The target is a pilus assembly protein N-terminal domain-containing protein from Hyalangium: MKKLIRSTLLAVSLFSVPVFAEENAKPAPEAKVETVTVRAGNSKSLNVPGLTKLALGNVEFAEVSTPGGNLIRIEGLKAGETTLLVWTGSGKRKEYRIVVQP

The starting binder is a nanobody (VHH) of 119 residues: EVQLLESGGGLVQPGGSLRLSCAASGRTIGLLKMAWFRQAPGKERELVSEINKYGNAKYADSVKGRFTISRDNSKNTLYLQMNSLKPEDTAVYYCNAEYRDGGIYDFYWGQGTLVTVSS

Modelled complex:
């Protein structure tokens, strides 16, 4: 259960600085986010060697399990979208967008 | 912070029995989904059996009817009773635990215990 207040307060209250448009700024590089699509009632698997931790943003839409130790099985529960963060033993983190279709 | 320590492996003749133990520390096993995996030489690691925090167990087809997973919450220990052992059951057996808090999952492995089934 995440509270937006904590993040918002840190970002907003300290730094009401006039922002100049950065004319030469490239679009901020977006973290590469892979999309995984699954129908409600069905599953898909991701192979993640060295898996140590994962975080699923909203457990109402999807459920995860790890049947082989290196596999993340994603079951769609109800139509919607959520985020899956995955950590490995090397310390790398990867983000997935999970889309559950009716 | 969950630590898992397997024991009970050894050499046994075909048709024999062994009981593996996995002592857990750091958390009570009643909060964990726990499992046994095994890896034979030259093969990939495979799930043998798992038990969820509610006590519901699942088994690989190759061990159904011969192996029983159980736990004793008072000793914080997971067990695998292995009966009617066959040479193909020879492997290093690993204890695995999963702690889930909402959408956050932490995974823990023991170092393994060797089971050899041979004449």
């Amino acid at each position: 259960m995440k509270k937006l207040i904590r993040s918002t307060l840190l970002a907003v209250s300290l730094f009401s600085v006039p922002v100049f448009a950065e004319e030469n700024a490239k679009p901020a590089p977006e973290a590469k986010v892979e999309t995984v699509t699954v129908r409600a009632g069905n599953s898909k698997s991701l192979n993640v060697p060295g898996l140590t931790k994962l975080a699923l943003g909203n457990v109402e839409f999807a459920e995860v399990s790890t049947p082989g130790g290196n596999l993340i099985r994603i079951e769609g529960l109800k139509a919607g979208e959520t985020t899956l963060l995955v950590w490995t033993g090397s310390g790398k983190r990867k983000e997935y967008r999970i889309v559950v279709q009716p | 912070e969950v630590q898992l320590l397997e024991s009970g492996g050894g050499l046994v003749q075909p048709g024999g029995s062994l009981r593996l133990s996995c002592a857990a520390s750091g958390r009570t096993i009643g909060l964990l989904k726990m499992a046994w995996f095994r890896q034979a030489p030259g093969k990939e690691r495979e799930l043998v059996s798992e038990i969820n925090k509610y006590g519901n167990a699942k088994y690989a087809d190759s061990v159904k009817g011969r192996f029983t997973i159980s736990r004793d919450n008072s000793k914080n220990t997971l067990y695998l009773q292995m009966n009617s052992l066959k040479p193909e059951d020879t492997a290093v057996y690993y204890c695995n635990a999963e702690y889930r808090d909402g959408g956050i999952y932490d995974f823990y492995w023991g170092q393994g215990t060797l089971v050899t089934v041979s004449s």

The site covers the target's strand residues T52 to L56, V64 and S65, and its loop residues L51, V59 and T66 to G69. The binder's CDR3 runs alongside the first of these strands, with G103, Y105 and F107 making backbone hydrogen bonds to target L56, L54 and T52, respectively. Binder framework residues F37 and W109 rest against target P67 to G69. Numbering is sequential along each chain, and every swap is in the binder. All structures and outcomes here are computed predictions, untested by experiment.

Q: Is G103F/I104R predicted to make this nanobody a better binder?

A: No, a far worse one. G103 originally bonds to the backbone of target L56, and I104 grazes target K53 to A55. The mutant cannot be placed reliably; crowding of the paired backbones, or an arginine near target K53, may be responsible.

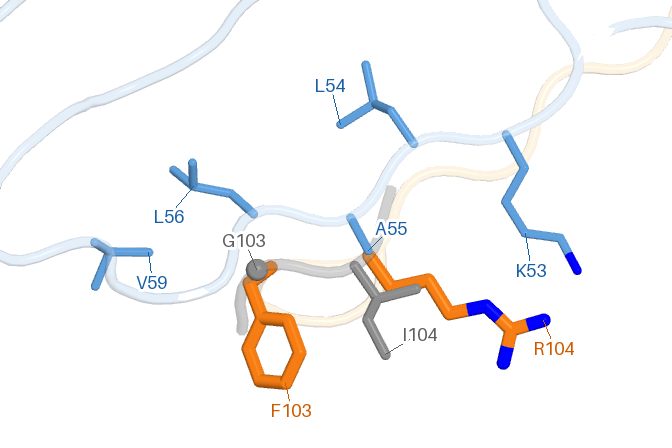
G103F/I104R near target K53 to L56 and V59, with old side chains gray, new ones orange and target residues blue. These views use one predicted model apiece and draw its polar contacts as dashes; the text follows the consensus of the predictions, so the two can differ.

Q: Does G102A/D106N bring about stronger predicted binding than that of the starting design?

A: No, predicted binding weakens. G102 only brushes target V59, as D106 does target T52 and K53, and the mutant has no dependable bound structure. Losing a negative charge near that lysine could contribute.

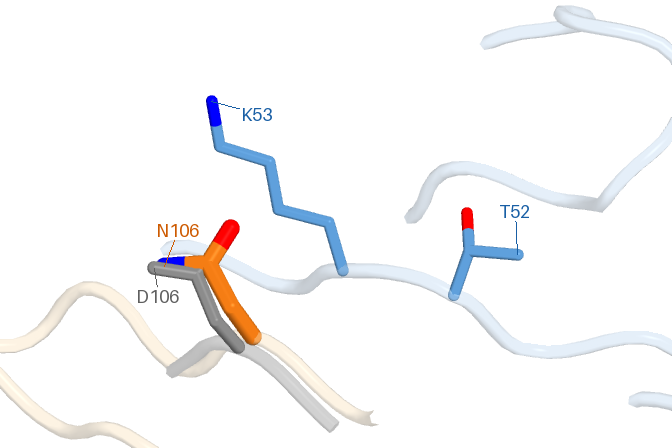
D106N beside target T52 and K53.

Q: Is the Y105D/D106Y mutant expected to bind better than the starting design, worse, or the same?

A: Much worse. Y105 lies against target L54 and V64, a hydrophobic patch that probably suits a charged aspartate poorly. Where the new side chains sit is uncertain.

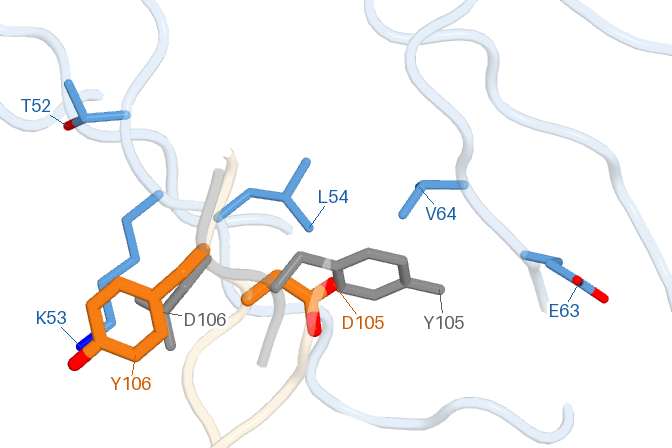
Y105D/D106Y laid onto the earlier design's pose, near target T52, K53, L54 and V64.

Q: If the binder carried G102F/I104R, would its modelled binding get stronger?

A: No, it would weaken sharply. Light contacts with target V59 and K53 to A55 give way to an uncertain binding mode. Arginine may again be repelled by target K53, but the bulky ring at binder position 102 is also suspect.

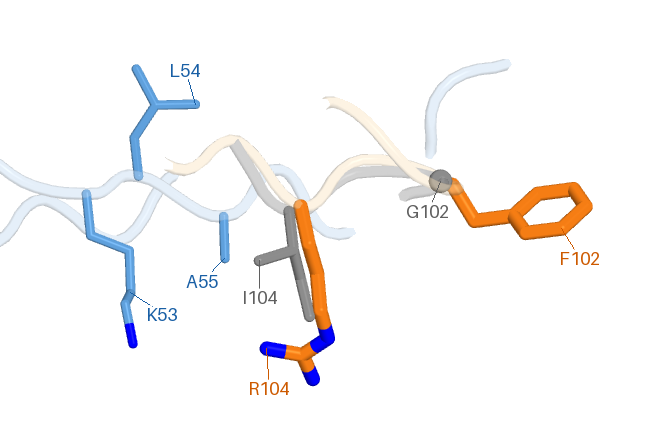
G102F/I104R with target K53, L54 and A55.

Q: What is the effect of G102I/Y105M on predicted affinity?

A: It decreases greatly. The swaps replace the glycine near target V59 and the ring on target L54 and V64, and no clear complex emerges. Flexible methionine may hold that patch less well, though its effect is not isolated.

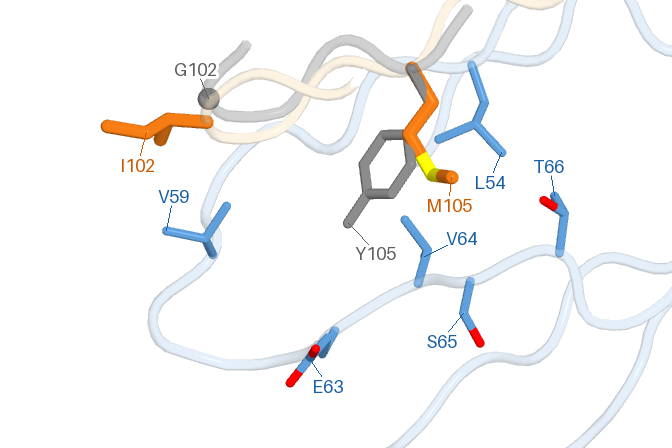
G102I/Y105M with target L54, V59 and V64.

Q: Is Y105D/F107I predicted to make this a better binder?

A: No, a far worse one. F107 originally nestles among target L51 to L54 and T66, and the mutant's contacts cannot be assigned. Both mutants with Y105D fare badly, suggesting that charge is unwelcome beside target L54 and V64.

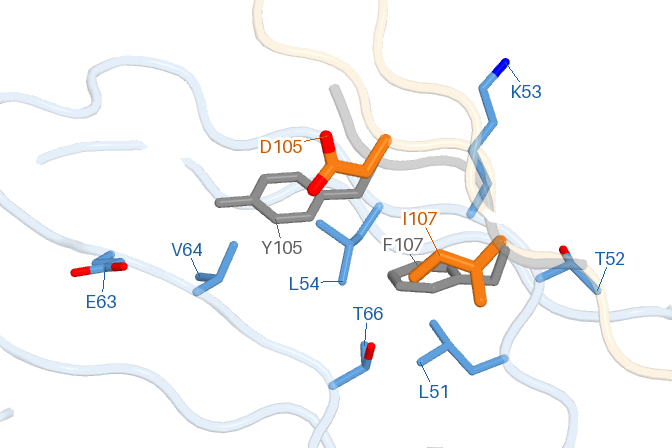
Y105D/F107I with target L51 to L54, V64 and T66.

Q: Does I104Q/Y105R/F107L bring about stronger computed binding?

A: No, computed binding weakens greatly, with no trustworthy placement on the target. The swaps remove both rings covering target L54 and its neighbours and add polar groups, plausibly costing hydrophobic contact.

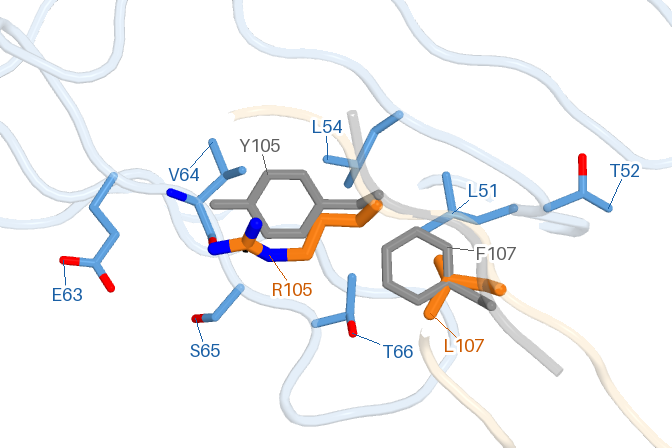
Y105R/F107L with target L51, L54, V64 and T66.

Q: Is the I29S/I104V/Y105F mutant better, worse, or the same in predicted binding?

A: About the same, so the starting design stays. CDR1 position 29 makes no lasting contact either way. V104 settles onto target A55, which I104 only grazed, and F105 keeps the backbone bond to target L54 and the packing on L54 and V64. Elsewhere, binder K33 and E98 gain hydrogen bonds to target T66, F37 trades target P67 for G69, and W109 loses G69. The tyrosine hydroxyl appears dispensable here.

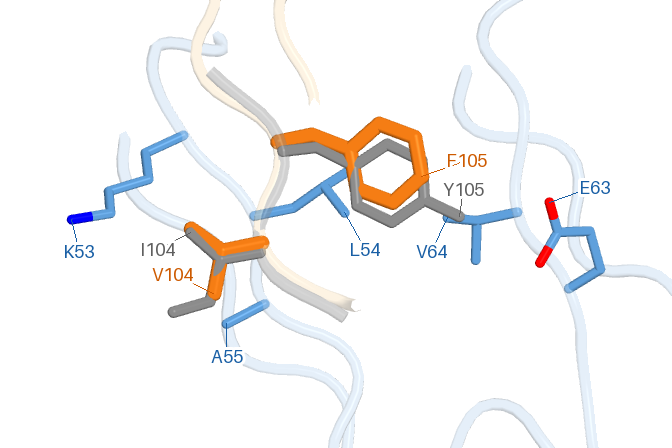
I104V/Y105F with target L54, A55 and V64.

Q: If the binder carried I29V/D101R, would its predicted binding get stronger?

A: Yes, it would, and both swaps are carried forward. Neither position, in CDR1 and CDR3 respectively, touches the target consistently before or after, and binder F37 loses its contact with target P67. The contacts do not explain the gain.

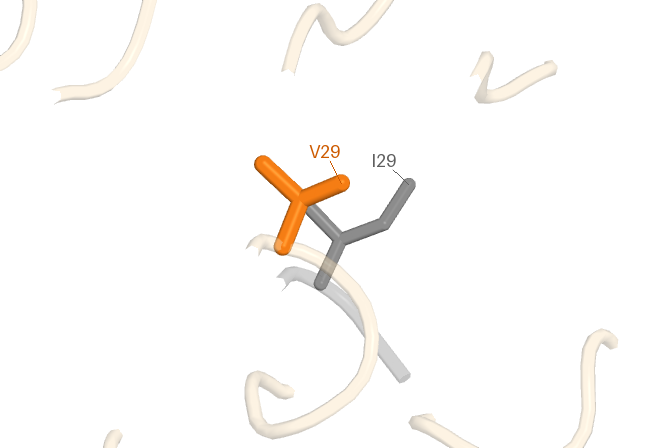
I29V, with no target residue close enough to be drawn.

Q: What does E98D/G103S/I104F do to the predicted affinity of the best design so far?

A: It decreases steeply, and the bound arrangement becomes uncertain. Beforehand, E98 hydrogen-bonds to target T66, G103 pairs with target L56, and I104 skims target K53 to A55. A shorter aspartate may not reach T66, and the two larger residues may disturb strand pairing.

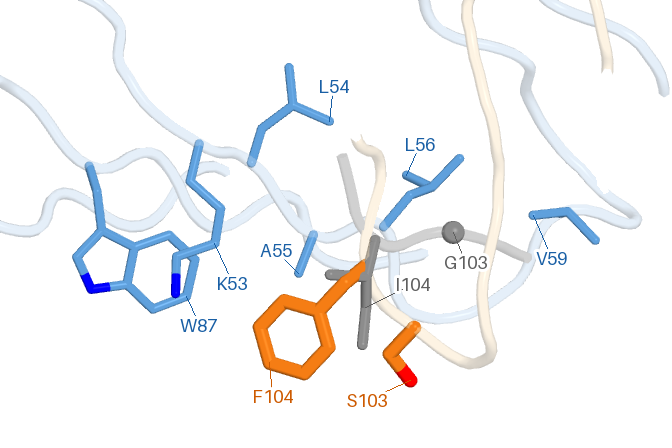
G103S/I104F with target K53 to L56, V59 and W87.

Q: Is R100L/Y105W expected to make this a better binder?

A: No, a much worse one, without a reliable bound structure. R100 lies loosely by target V59 and E63, while Y105 covers target L54 and V64 and hydrogen-bonds to both backbones. Tryptophan may be too large, and removing a positive charge near target E63 may also hurt.

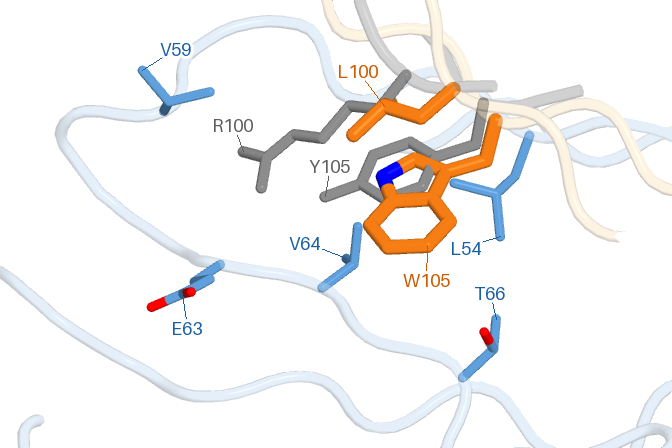
R100L/Y105W with target L54, V59, E63 and V64.

Q: Does Y105I/F107I bring about stronger predicted binding than that of the best design so far?

A: Yes, stronger binding is predicted, and both swaps are kept. The backbone bonds to target L54 and T52 survive. I105 still meets target L54 and V64, though the hydrogen bond to V64 goes, and I107 keeps target L51, T52 and T66 while releasing K53 and L54. Binder R100 gains a bond to the target V64 backbone, and I104 closes onto target A55.

Isoleucine is beta-branched and favors extended strands, so it may steady the pairing while staying hydrophobic. F107I fared badly alongside Y105D, which casts further suspicion on that aspartate.

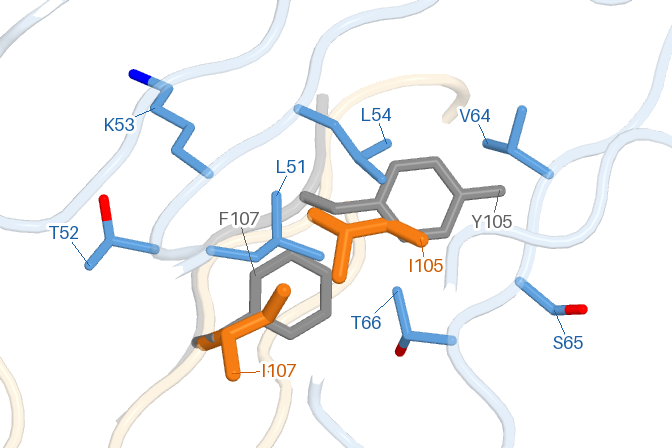
Y105I/F107I with target L51 to L54 and V64 to T66.

Q: Is the T28S/G102V/I104V mutant predicted to bind better than the best design so far, worse, or the same?

A: Better, and all three swaps are carried forward. V102 rests against target V59, which glycine scarcely reached, and V104 retains target A55. CDR1 position 28 has no stable contact before or after, and binder R100 loses its bond to target V64. The added hydrophobic contact is a plausible cause, but no swap is isolated.

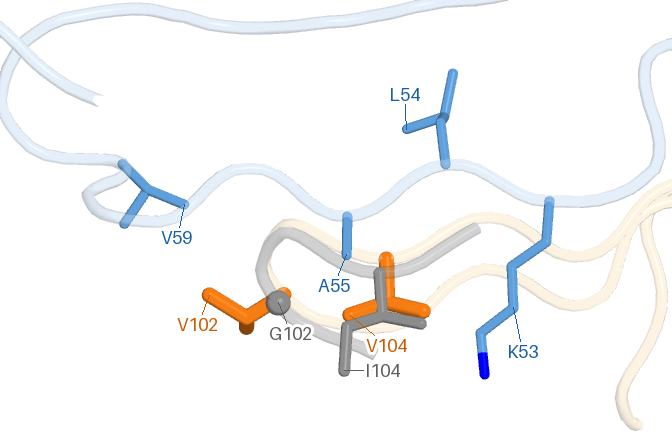
G102V/I104V with target K53 to A55 and V59.

Q: If the binder carried I105F/D106S, would its modelled binding get stronger?

A: No, it would weaken greatly. F105 keeps the backbone bond and extends its packing from target L54 to V64, S65 and T66. However, D106 lay against target K53, which S106 only brushes. Losing the acid beside that lysine may matter, since phenylalanine at 105 was tolerated in an earlier background.

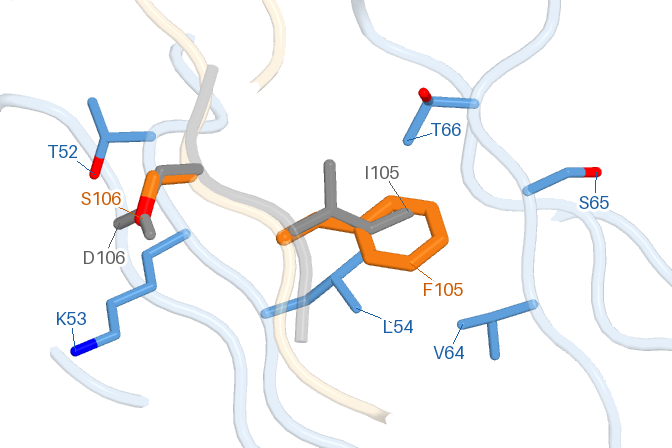
I105F/D106S with target T52 to L54 and V64 to T66.

Q: How does G103F/I105W affect computed affinity?

A: It decreases sharply, although both backbone bonds persist. F103 reaches target V59, and W105 adds target L56 and V64. Meanwhile, binder V102, V104 and D106 lose their packing on target V59, A55 and K53, with V104 shifting to K53. Binder R100 gains a salt bridge to target E63, but R101 approaches the like-charged target K53. The large rings seem to displace their neighbours.

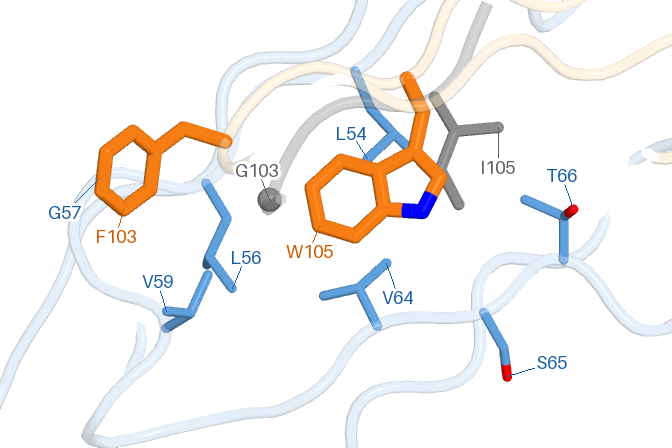
G103F/I105W with target L54, L56, V59 and V64.

Q: Is V102Y/V104L/D106L predicted to make this a better binder?

A: No, a far worse one. Y102 and L104 only graze target V59 and A55, where the valines sat snugly. L106 still contacts target K53 but offers no opposite charge. Poorer fit, lost beta-branching and lost charge could each contribute.

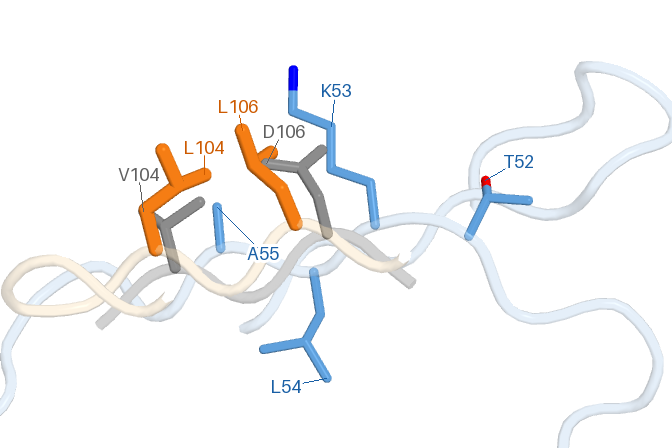
V104L/D106L with target T52 to A55.

Q: Does G103D/I105F bring about stronger predicted binding?

A: No, predicted binding weakens greatly. Both backbone bonds remain, D103 presses on target L56, and F105 adds target V64 and S65. Yet binder V104 and D106 lose their packing on target A55 and K53. A charge against leucine is probably unfavorable, and the added bulk may unseat the strand.

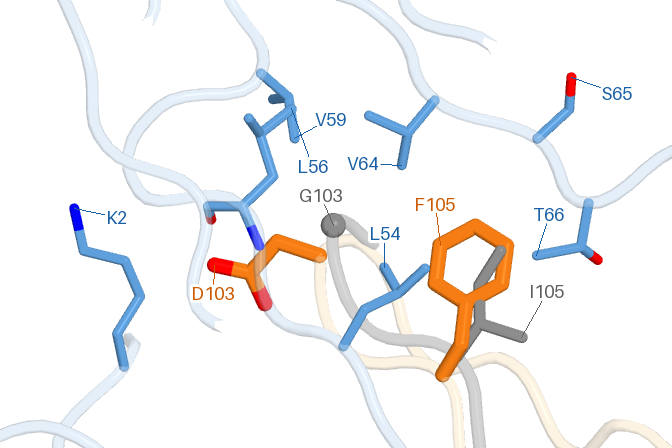
G103D/I105F with target L54, L56, V64 and S65.

Q: Is the V102I/I105T mutant expected to bind better than the best design so far, worse, or the same?

A: Worse. I102 keeps target V59, and T105 keeps both the backbone bond and the packing with target L54, so the contacts leave the drop unexplained. Threonine is beta-branched but more polar, and may suit L54 less well.

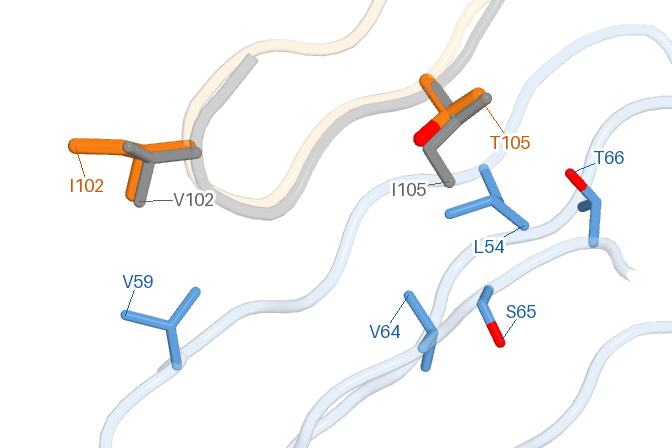
V102I/I105T with target L54, V59 and V64.

The best design overall carries T28S/I29V/D101R/G102V/I104V/Y105I/F107I and is predicted to bind far better than the start, with a confidently modelled interface: EVQLLESGGGLVQPGGSLRLSCAASGRSVGLLKMAWFRQAPGKERELVSEINKYGNAKYADSVKGRFTISRDNSKNTLYLQMNSLKPEDTAVYYCNAEYRRVGVIDIYWGQGTLVTVSS

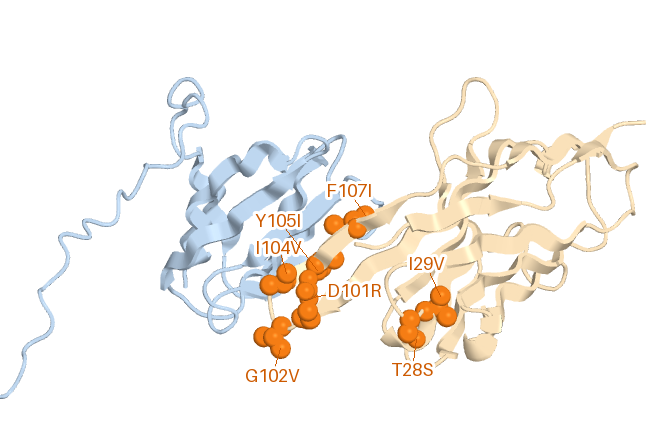
The whole final complex, with the target pale blue, the binder pale orange and side chains that differ from the start as orange spheres.

The predictions favor a CDR3 that pairs with the target as a strand, with binder positions 103, 105 and 107 bonded to the backbones of target L56, L54 and T52. Compact, beta-branched hydrophobic side chains suit it: V102 on target V59, V104 on target A55, I105 on target L54, and I107 on target L51 and T52. Glycine is favored at 103, and aspartate at 106 beside target K53. Binder E98 supports the interface with a hydrogen bond to target T66, while framework F37 and W109 cover target G68 and G69.

Because every mutant combines swaps, the preference at any single position remains an inference. Within that limit, the predictions argue against replacing binder G103 or D106, against aromatic rings at 102, against long or bulky side chains at 104, and against charge, a small polar residue or tryptophan at 105. A larger side chain that reaches more of the target is disfavored when its neighbours lose their own contacts.